# Substitutions in a minibinder against a DUF305 domain-containing protein

The target was a DUF305 domain-containing protein from Bacillota.

Target sequence: MVAKATAPRRENVPRHILFSITGKDAILFSGQKKGGMPDMKNDDIELLREVQRNAEMGMHALEVINPKVYDDSMALMLARESFKYGELHDRARAVLLSKNQTPDPVNKVKQLMLTASIQGNTLLNSTTSHMAEMLIRGSSMGMTSLWKAMNRNEKADGQALELAGELLDFEENNIRELKRYL

Starting minibinder: MKKEKIRELKKERKEFIIAYIDFVGRMEERYEDDDDGDDDEKIIRELSKHQKIFSSIFEEFDEKLEELREEERR

Folding the sequences together gives this model.
């Protein structure tokens, strides 16, 4: 199992053994892994970039959906959600800049695919109930991506972890409010 | 007979929309599976072309539906 000095982020590669593992194996690899102050800062930076990207995609989804919404109470709710995504995005960006880091650039391919998906699904079914279903699925996917980023960046702390938690709480609330429209 | 034509055209329109959604889903899967870091600009151009074609076809369906509805009102 050793020769695979490839990227440890290959999520498809299973790890069979855990740490009920013999001490010899753990010693060899733990010594290699933990040599860096940058690793701790990297975890904060990567989590903040995930928060920034996640909030940006939420803003984009709402921008695409907004002109399609007919229900007045849903329109008001989505306007509030859009403002909150913007706040979270801006705060994550500000923290990154304060640490001399740049935010990730917009992933235009993902934005275009999201736009196409929303447009096709709303052409298929434009009811308020269907829009709520789409938005709930979007929030769930965003939370999943954020949980994965937190698992990959376990050493993240401080403002990074706080902002990630705020985004998760916000998404949970969004789902709770959207349930009424199903 | 005209109500039947409208119903058939609506069904074709729905099937076309479903095919479009399926196409987008397949593009998403390929993008996530592609490790070689394909040229994003090429992917964007291809997606943009397909979106324009689908939009044009949607407009043709909607125009035809409007024509049939006007004929029904006579």
């Amino acid at each position: 199992m050793v020769a695979k000095a490839t990227a440890p982020r290959r999520e498809n590669v299973p790890r069979h053994i855990l740490f009920s593992i013999t001490g010899k194996d753990a010693i060899l690899f733990s010594g290699q892994k933990k040599g860096g102050m940058p690793d701790m800062k990297n975890d904060d930076i990567e989590l903040l970039r995930e928060v920034q990207r996640n909030a940006e995609m939420g803003m984009h989804a709402l921008e695409v959906i907004n002109p399609k919404v007919y229900d007045d109470s849903m329109a008001l709710m989505l306007a509030r959600e859009s403002f909150k995504y913007g706040e979270l995005h801006d705060r994550a960006r500000a923290v990154l800049l304060s640490k001399n880091q740049t935010p990730d650039p917009v992933n235009k391919v993902k934005q275009l695919m999201l736009t196409a998906s929303i447009q096709g699904n709303t052409l298929l079914n434009s009811t308020t109930s269907h829009m709520a279903e789409m938005l709930i699925r979007g929030s769930s996917m965003g939370m999943t991506s954020l949980w994965k980023a937190m698992n990959r960046n376990e050493k993240a702390d401080g403002q990074a972890l706080e902002l990630a938690g705020e985004l998760l709480d916000f998404e949970e609330n969004n789902i709770r409010e959207l349930k009424r429209y199903l | 007979m005209k109500k039947e034509k409208i119903r058939e055209l609506k069904k074709e329109r729905k099937e076309f929309i479903i095919a479009y959604i399926d196409f987008v889903g397949r593009m998403e899967e390929r993008y996530e599976d592609d490790d070689d870091g394909d040229d994003d600009e090429k992917i964007i151009r291809e997606l943009s072309k397909h979106q324009k074609i689908f939009s044009s076809i949607f407009e043709e369906f909607d125009e035809k539906l409007e024509e049939l509805r006007e004929e029904e009102r006579r």

All structures and binding outcomes described here were predicted by computation, and none was measured.

## I18L, R26A and D33A

With I18L, R26A and D33A in the binder's first helix, the variant came out behind the starting design in the prediction. L18 lay against target L124 as isoleucine had, and positions 26 and 33 had no consistent partner before or after. The binder shifted, and its I17 left target G120, but no single substitution could be blamed. The starting sequence remained the working design.

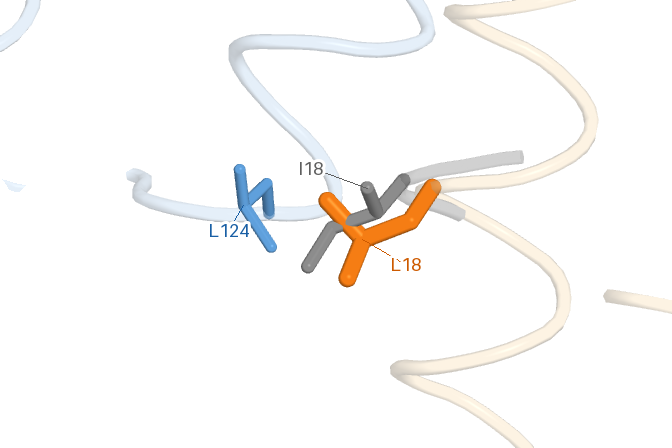
I18L beside target L124, with the old side chain in gray, the new one in orange and the target in blue. The close-ups each come from a single predicted structure, whose polar contacts are dashed; a bond that most other predictions lack is treated as absent in the text.

## I44A

Computed binding went down with I44A, in the second helix. The isoleucine had rested against target K108, V109 and L112, whereas the alanine variant could not be placed reliably. Alanine offers much less nonpolar surface, which probably mattered in this version of the binder.

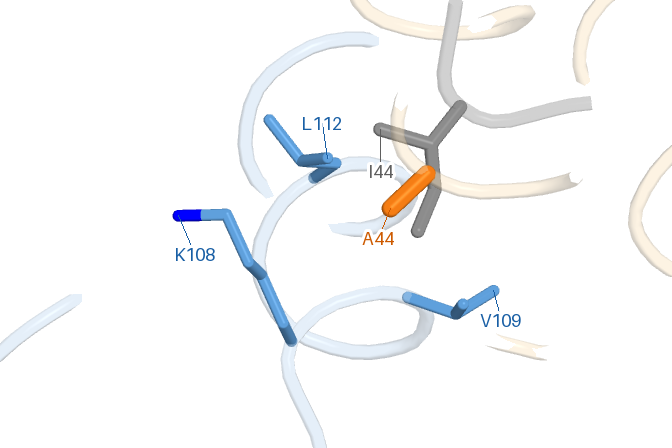
I44A with target K108, V109 and L112.

## D33A, D34S and Q51I

The modelled interaction got stronger with D33A, D34S and Q51I, and all three entered the working design. In the second helix, Q51 had touched target A116 and hydrogen-bonded to the backbone of L112. Isoleucine gave up that bond and made nonpolar contact with both residues. Positions 33 and 34, where the first helix runs into the loop, stayed off the interface.

As the pose adjusted, binder Y20 gained a hydrogen bond to target Q119, while binder K14 and I18 left L124 and binder I17 left G120. A hydrophobic residue facing a hydrophobic patch was a plausible explanation, although removing two negative charges may also have contributed.

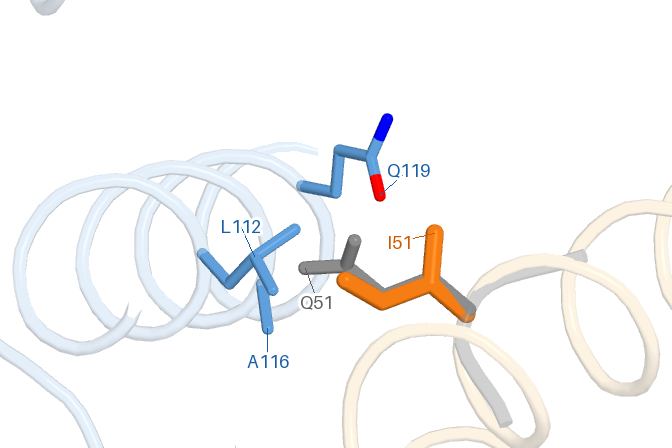
Q51I near target L112, A116 and Q119, with the old binder superposed on the new pose.

## D40Y and L47R

Together, D40Y and L47R in the second helix were predicted to be strongly deleterious. D40 had contacted target V109, and L47 had sat against L112 and M113. The variant had no dependable binding mode. Arginine would be costly to bury in that greasy patch, and tyrosine may have crowded V109, but their effects were not separated.

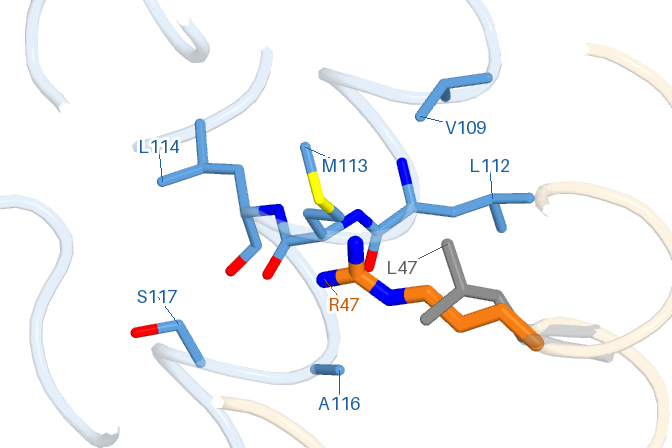
L47R near target V109, L112, M113 and A116, with the variant superposed on the earlier pose.

## R13P and I18M

A variant carrying R13P and I18M in the first helix came out far behind in the prediction. R13 had only grazed target L123 and I18 had no persistent contact, so lost contacts hardly explained why the variant found no convincing pose. Proline lacks the backbone NH needed for helical hydrogen bonding and may have distorted the helix.

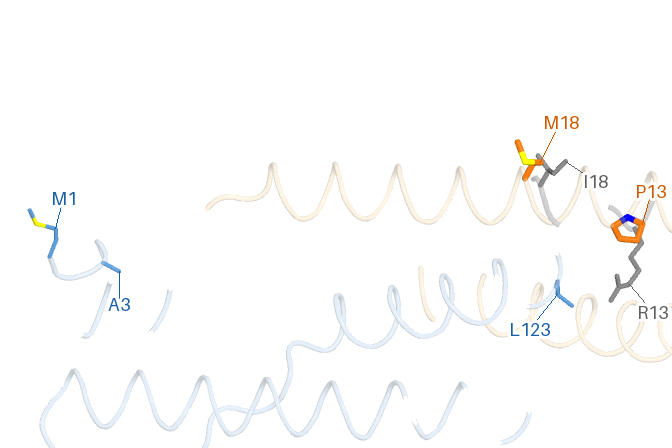
R13P and I18M with target M1, A3 and L123.

## I17M and E28D

Computed binding fell sharply with I17M and E28D, both in the first helix. M17 kept the contacts with target L123 and L124. D28 still touched target M113 but lost the salt bridge that the longer glutamate had made to target K24, and binder I21 slipped off G120. Either substitution could have disturbed the fit, and these changes did not clearly account for so large a drop.

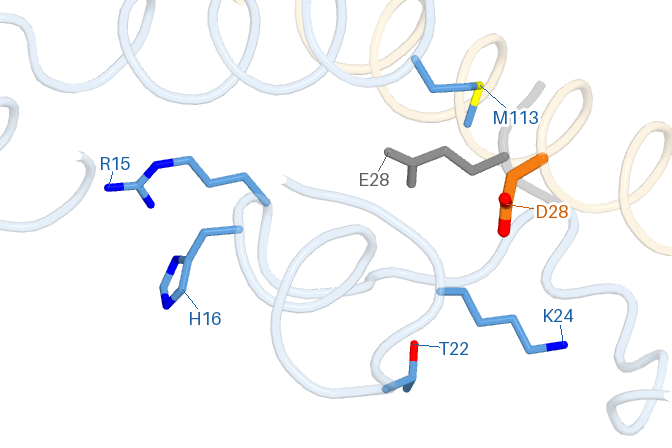
E28D with target residues including K24 and M113.

## E28M, Y31H and L47E

Combining E28M and Y31H in the first helix with L47E in the second made the modelled interaction much weaker. M28 retained target M113 without the salt bridge to K24. H31 kept target V109 and K110 but lost I27 and M113, and E47 only brushed L112 and M113.

The binder settled differently, gaining contacts along its first helix but losing those from its Y20 to target Q119 and its I44 to target L112. As with L47R, a charge facing nonpolar residues was a likely, though unisolated, cause.

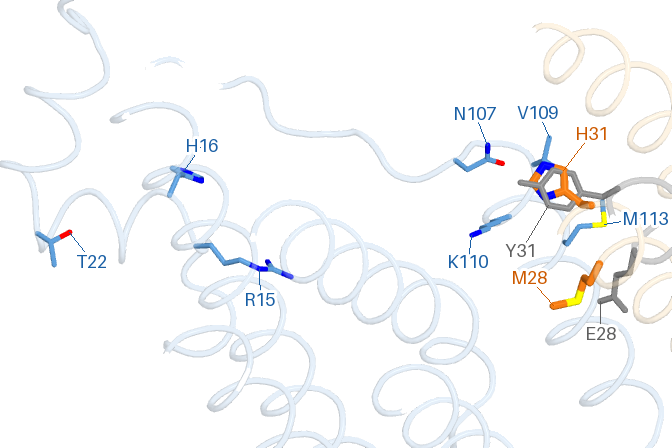
Y31H and E28M near target N107, V109, K110 and M113.

## E28G and E32M

The first-helix pair E28G and E32M was predicted to be neutral and was not kept. Glycine lost the salt bridge to target K24 and scarcely reached I27 and M113. M32 leaned on target I27 and K110, where glutamate had only skimmed I27. Binder Y20 lost its hydrogen bond, while K14, I18 and I21 picked up contacts, so gains and losses may have cancelled.

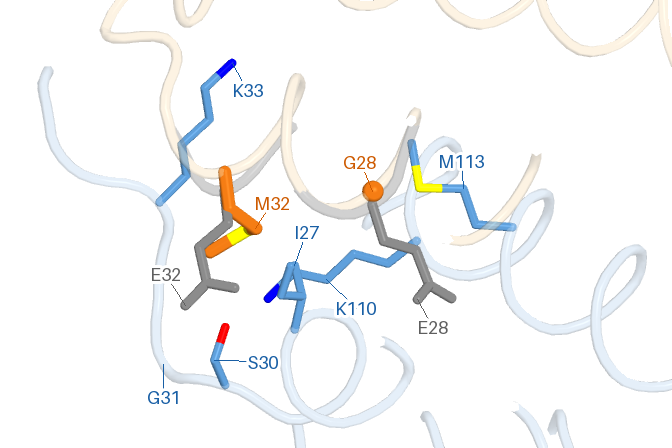
E28G and E32M near target I27, K110 and M113, with the old binder superposed on the new pose.

## I21L

On its own, I21L came out ahead in the prediction and joined the working design. In the middle of the first helix, isoleucine had contacted target G120 and L124, whereas leucine contacted G120 and N121. Binder K14 regained target L124, and binder I17 regained G120. A glycine leaves a shallow hollow on a helix, and leucine, which branches farther from the backbone than isoleucine, may have fitted the one at G120 better.

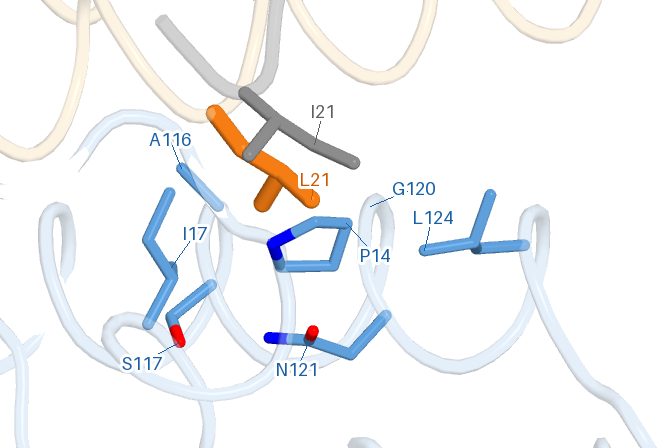
I21L among target residues including S117, G120, N121 and L124.

## E28M

Tried alone, E28M lowered computed binding. This first-helix glutamate had touched target I21 and M113, and methionine kept only M113. A more hydrophobic side chain thus brought no advantage. Since glycine had been tolerated here alongside E32M, the result did not imply a strict need for charge.

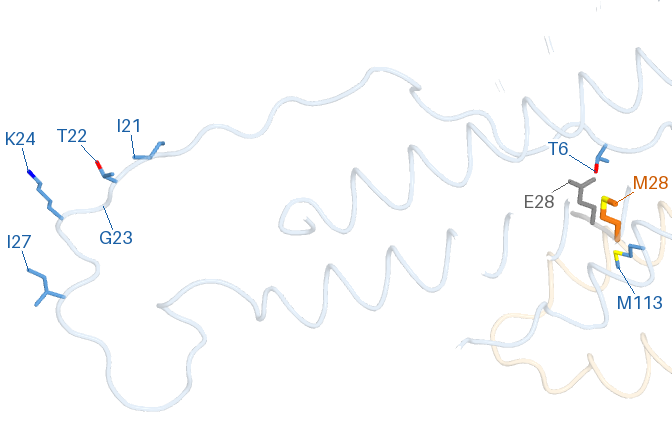
E28M with target residues including I21, K24 and M113.

## I17V and I44A

Shortening a side chain in each helix, with I17V and I44A, left the modelled interaction about the same. V17 still reached target G120, L123 and L124. A44 made only glancing contact with K108, V109 and L112, while binder I43 moved against V109, perhaps compensating. The earlier penalty for I44A therefore seemed to depend on context. The working design kept both isoleucines.

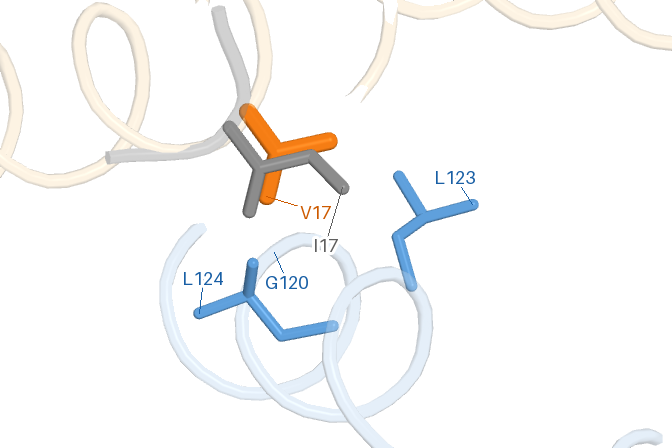
I17V with target G120, L123 and L124.

## R26K, I43A and S48Q

The combination of R26K, I43A and S48Q was predicted to be deleterious. Position 26, in the first helix, remained without a regular partner. In the second helix, A43 and Q48 sat more closely against target V109 and L112, respectively, than their predecessors had, and binder L21 gained target S117. These added contacts did not explain the decline.

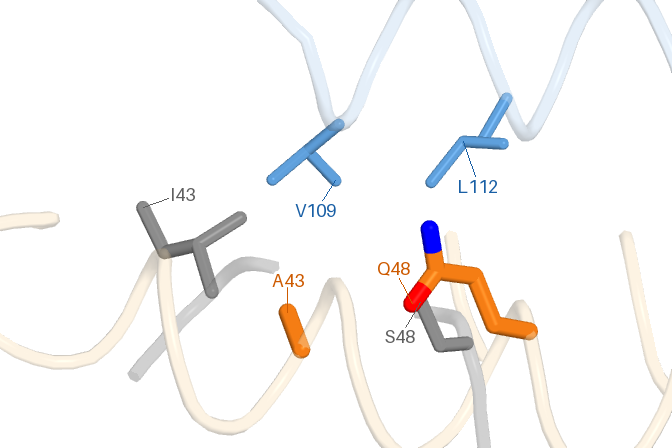
S48Q and I43A beside target V109 and L112.

## I18L and S48E

Computed binding went up with I18L and S48E, and both were carried forward. In the first helix, I18 had just grazed target N12, whereas L18 rested on L124. In the second, serine's faint contact with target L112 became a fuller one with glutamate, which also formed a salt bridge to K108.

Glutamate suited that spot chemically, offering methylene groups to the leucine and a carboxylate to the lysine. I18L and the uncharged S48Q had each appeared in losing variants, which hinted at a role for the charge without establishing it.

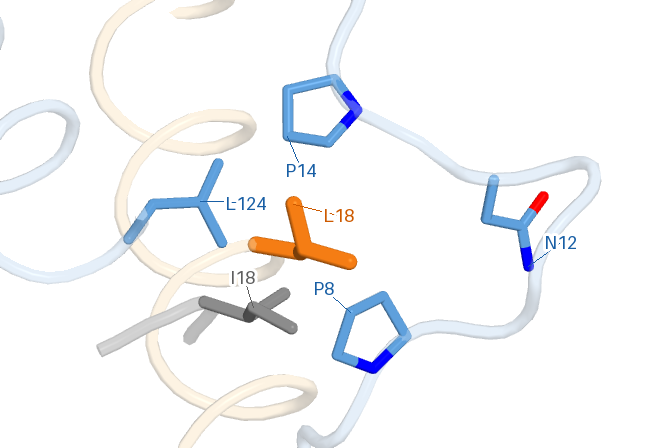
I18L with target P8, N12, P14 and L124.

## E32M

By itself, E32M came out level in the prediction and was not adopted. Near the end of the first helix, glutamate had touched target I27, while methionine found no lasting partner. That contact apparently contributed little.

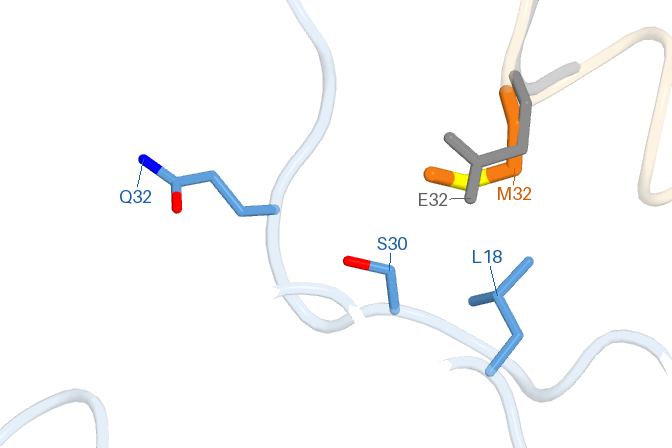
E32M with target L18, S30 and Q32, the old binder being superposed on the new pose.

## D35N and I44A

Pairing D35N in the loop with I44A in the second helix left computed binding essentially unchanged, and neither was kept. N35 brushed target A5, where aspartate had made no regular contact. A44 again largely withdrew from target K108, V109 and L112, while binder Y31 gained N107. The improved binder seemed less reliant on I44 than the starting one.

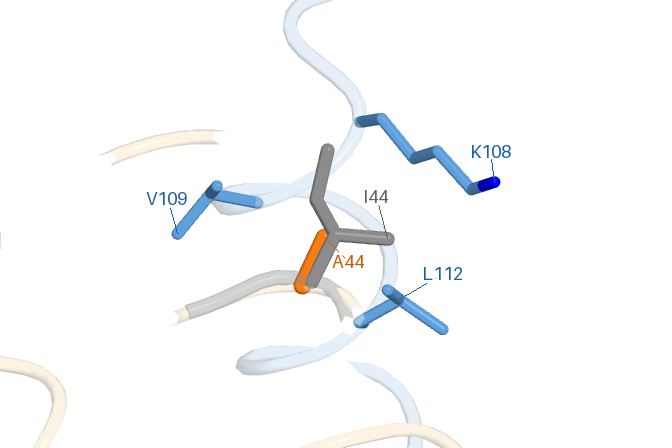
I44A facing target K108, V109 and L112, with the old binder superposed on the new pose.

## A19D and F58I

A19D and F58I together were predicted to be beneficial and became part of the working design. Position 19, in the first helix, did not engage the target as either residue. In the second helix, I58 touched target L123 as phenylalanine had. Binder F54 gained L123 and L21 gained S117, while K14 left L124. The smaller residue at 58 may have let F54 approach, but an indirect effect of A19D could not be excluded.

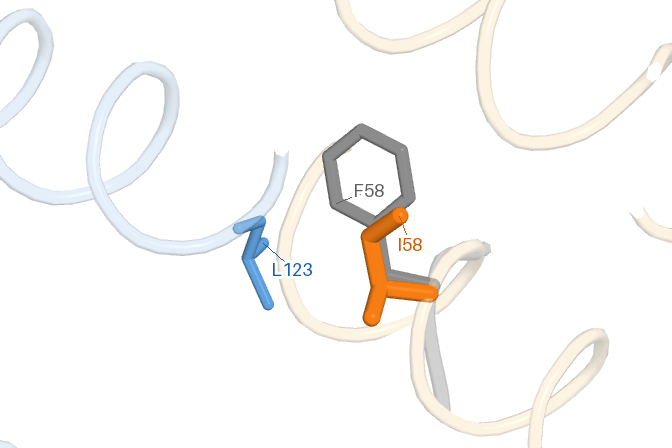
F58I beside target L123, with the old binder superposed on the new pose.

## I17V and F54Y

The modelled interaction got weaker with I17V and F54Y. V17 preserved the first helix's contacts with target G120, L123 and L124, but Y54, in the second helix, lost phenylalanine's hold on Q119 and L123. The binder also lost contacts from Y20 to Q119, L21 to S117 and I51 to L112, although its R13 hydrogen-bonded to the backbone of L123 and its K14 returned to L124. Because I17V had been tolerated in another pairing, tyrosine's added hydroxyl was the likelier cause.

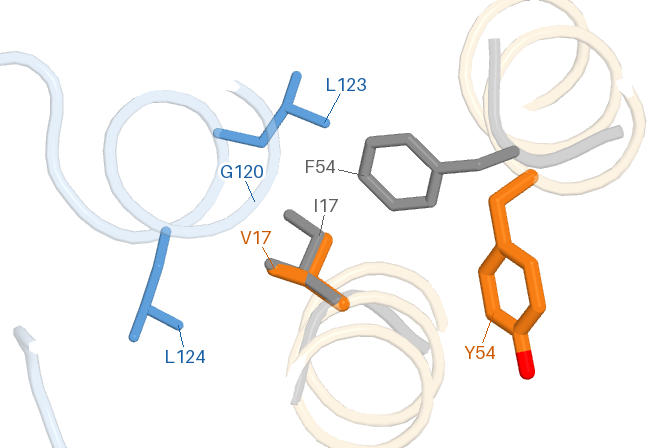
I17V and F54Y with target G120, L123 and L124, the old binder being superposed on the new pose.

## I58N

The second-helix substitution I58N was predicted to be neutral, and the working design kept isoleucine. Asparagine still lay against target L123, although binder Y20 lost its hydrogen bond to Q119. Tolerance of a polar residue suggested that modest size mattered more than hydrophobicity at position 58.

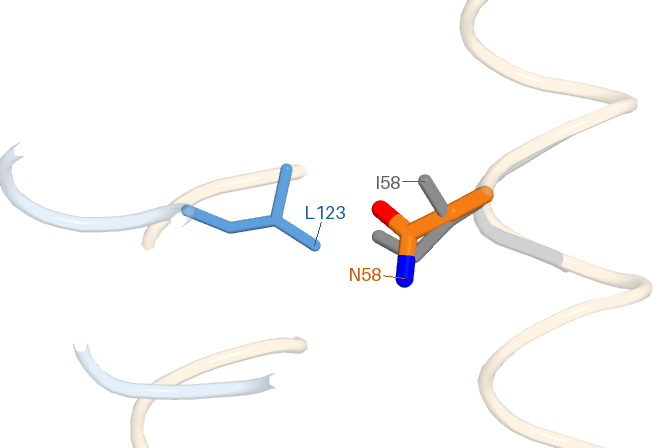
I58N beside target L123, with the old binder superposed on the new pose.

## The final design

The best design overall carried I18L, A19D, I21L, D33A, D34S, S48E, Q51I and F58I, and came out far ahead of the start in the prediction.

Final sequence: MKKEKIRELKKERKEFILDYLDFVGRMEERYEASDDGDDDEKIIRELEKHIKIFSSIIEEFDEKLEELREEERR

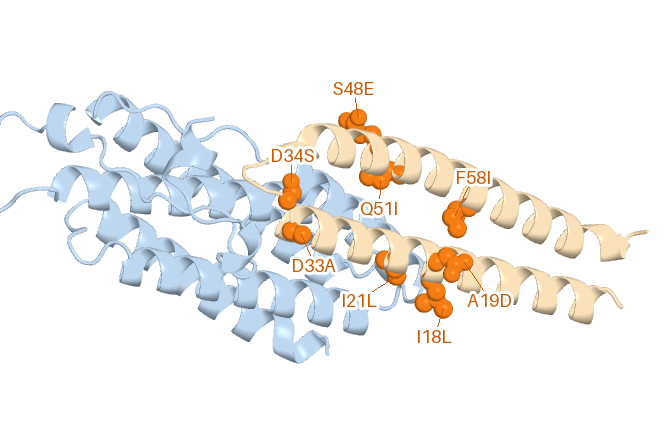
The whole final complex, with the target in pale blue, the binder in pale orange and side chains that differ from the start as orange spheres.

## What the predictions favored against this target

The predictions favored a largely nonpolar two-helix face laid along the target's helical stretch from K108 to L124. At one end, binder I17, L18, L21, F54 and I58 covered the surface around target G120, L123 and L124. Leucine at 21 was the only gain isolated by a single substitution. Phenylalanine appeared preferable to tyrosine at 54, and a medium-sized residue sufficed at 58.

In the middle, binder Y20, V24, L47 and I51 covered target L112, M113 and A116, with aliphatic side chains apparently preferred at 47 and 51. Toward the other end, binder Y31, D40, I43 and I44 gathered around target V109, although later designs tolerated alanine at 44.

Polar contacts lined the edges. Binder Y31 hydrogen-bonded to target N107 and, through backbone, to R10, while binder D40 formed a salt bridge with R10. Glutamate was favored over methionine at 28 and was part of a gain at 48, though its salt bridge to target K108 was absent from the final model. The bond from binder Y20 to target Q119 could be lost without a net predicted cost.

The changes most worth avoiding were a charge at 47, proline within the first helix, and I17M paired with E28D. Each accompanied a large fall in computed binding, always in a variant with more than one substitution, so D40Y, Y31H and I18M also remained suspect.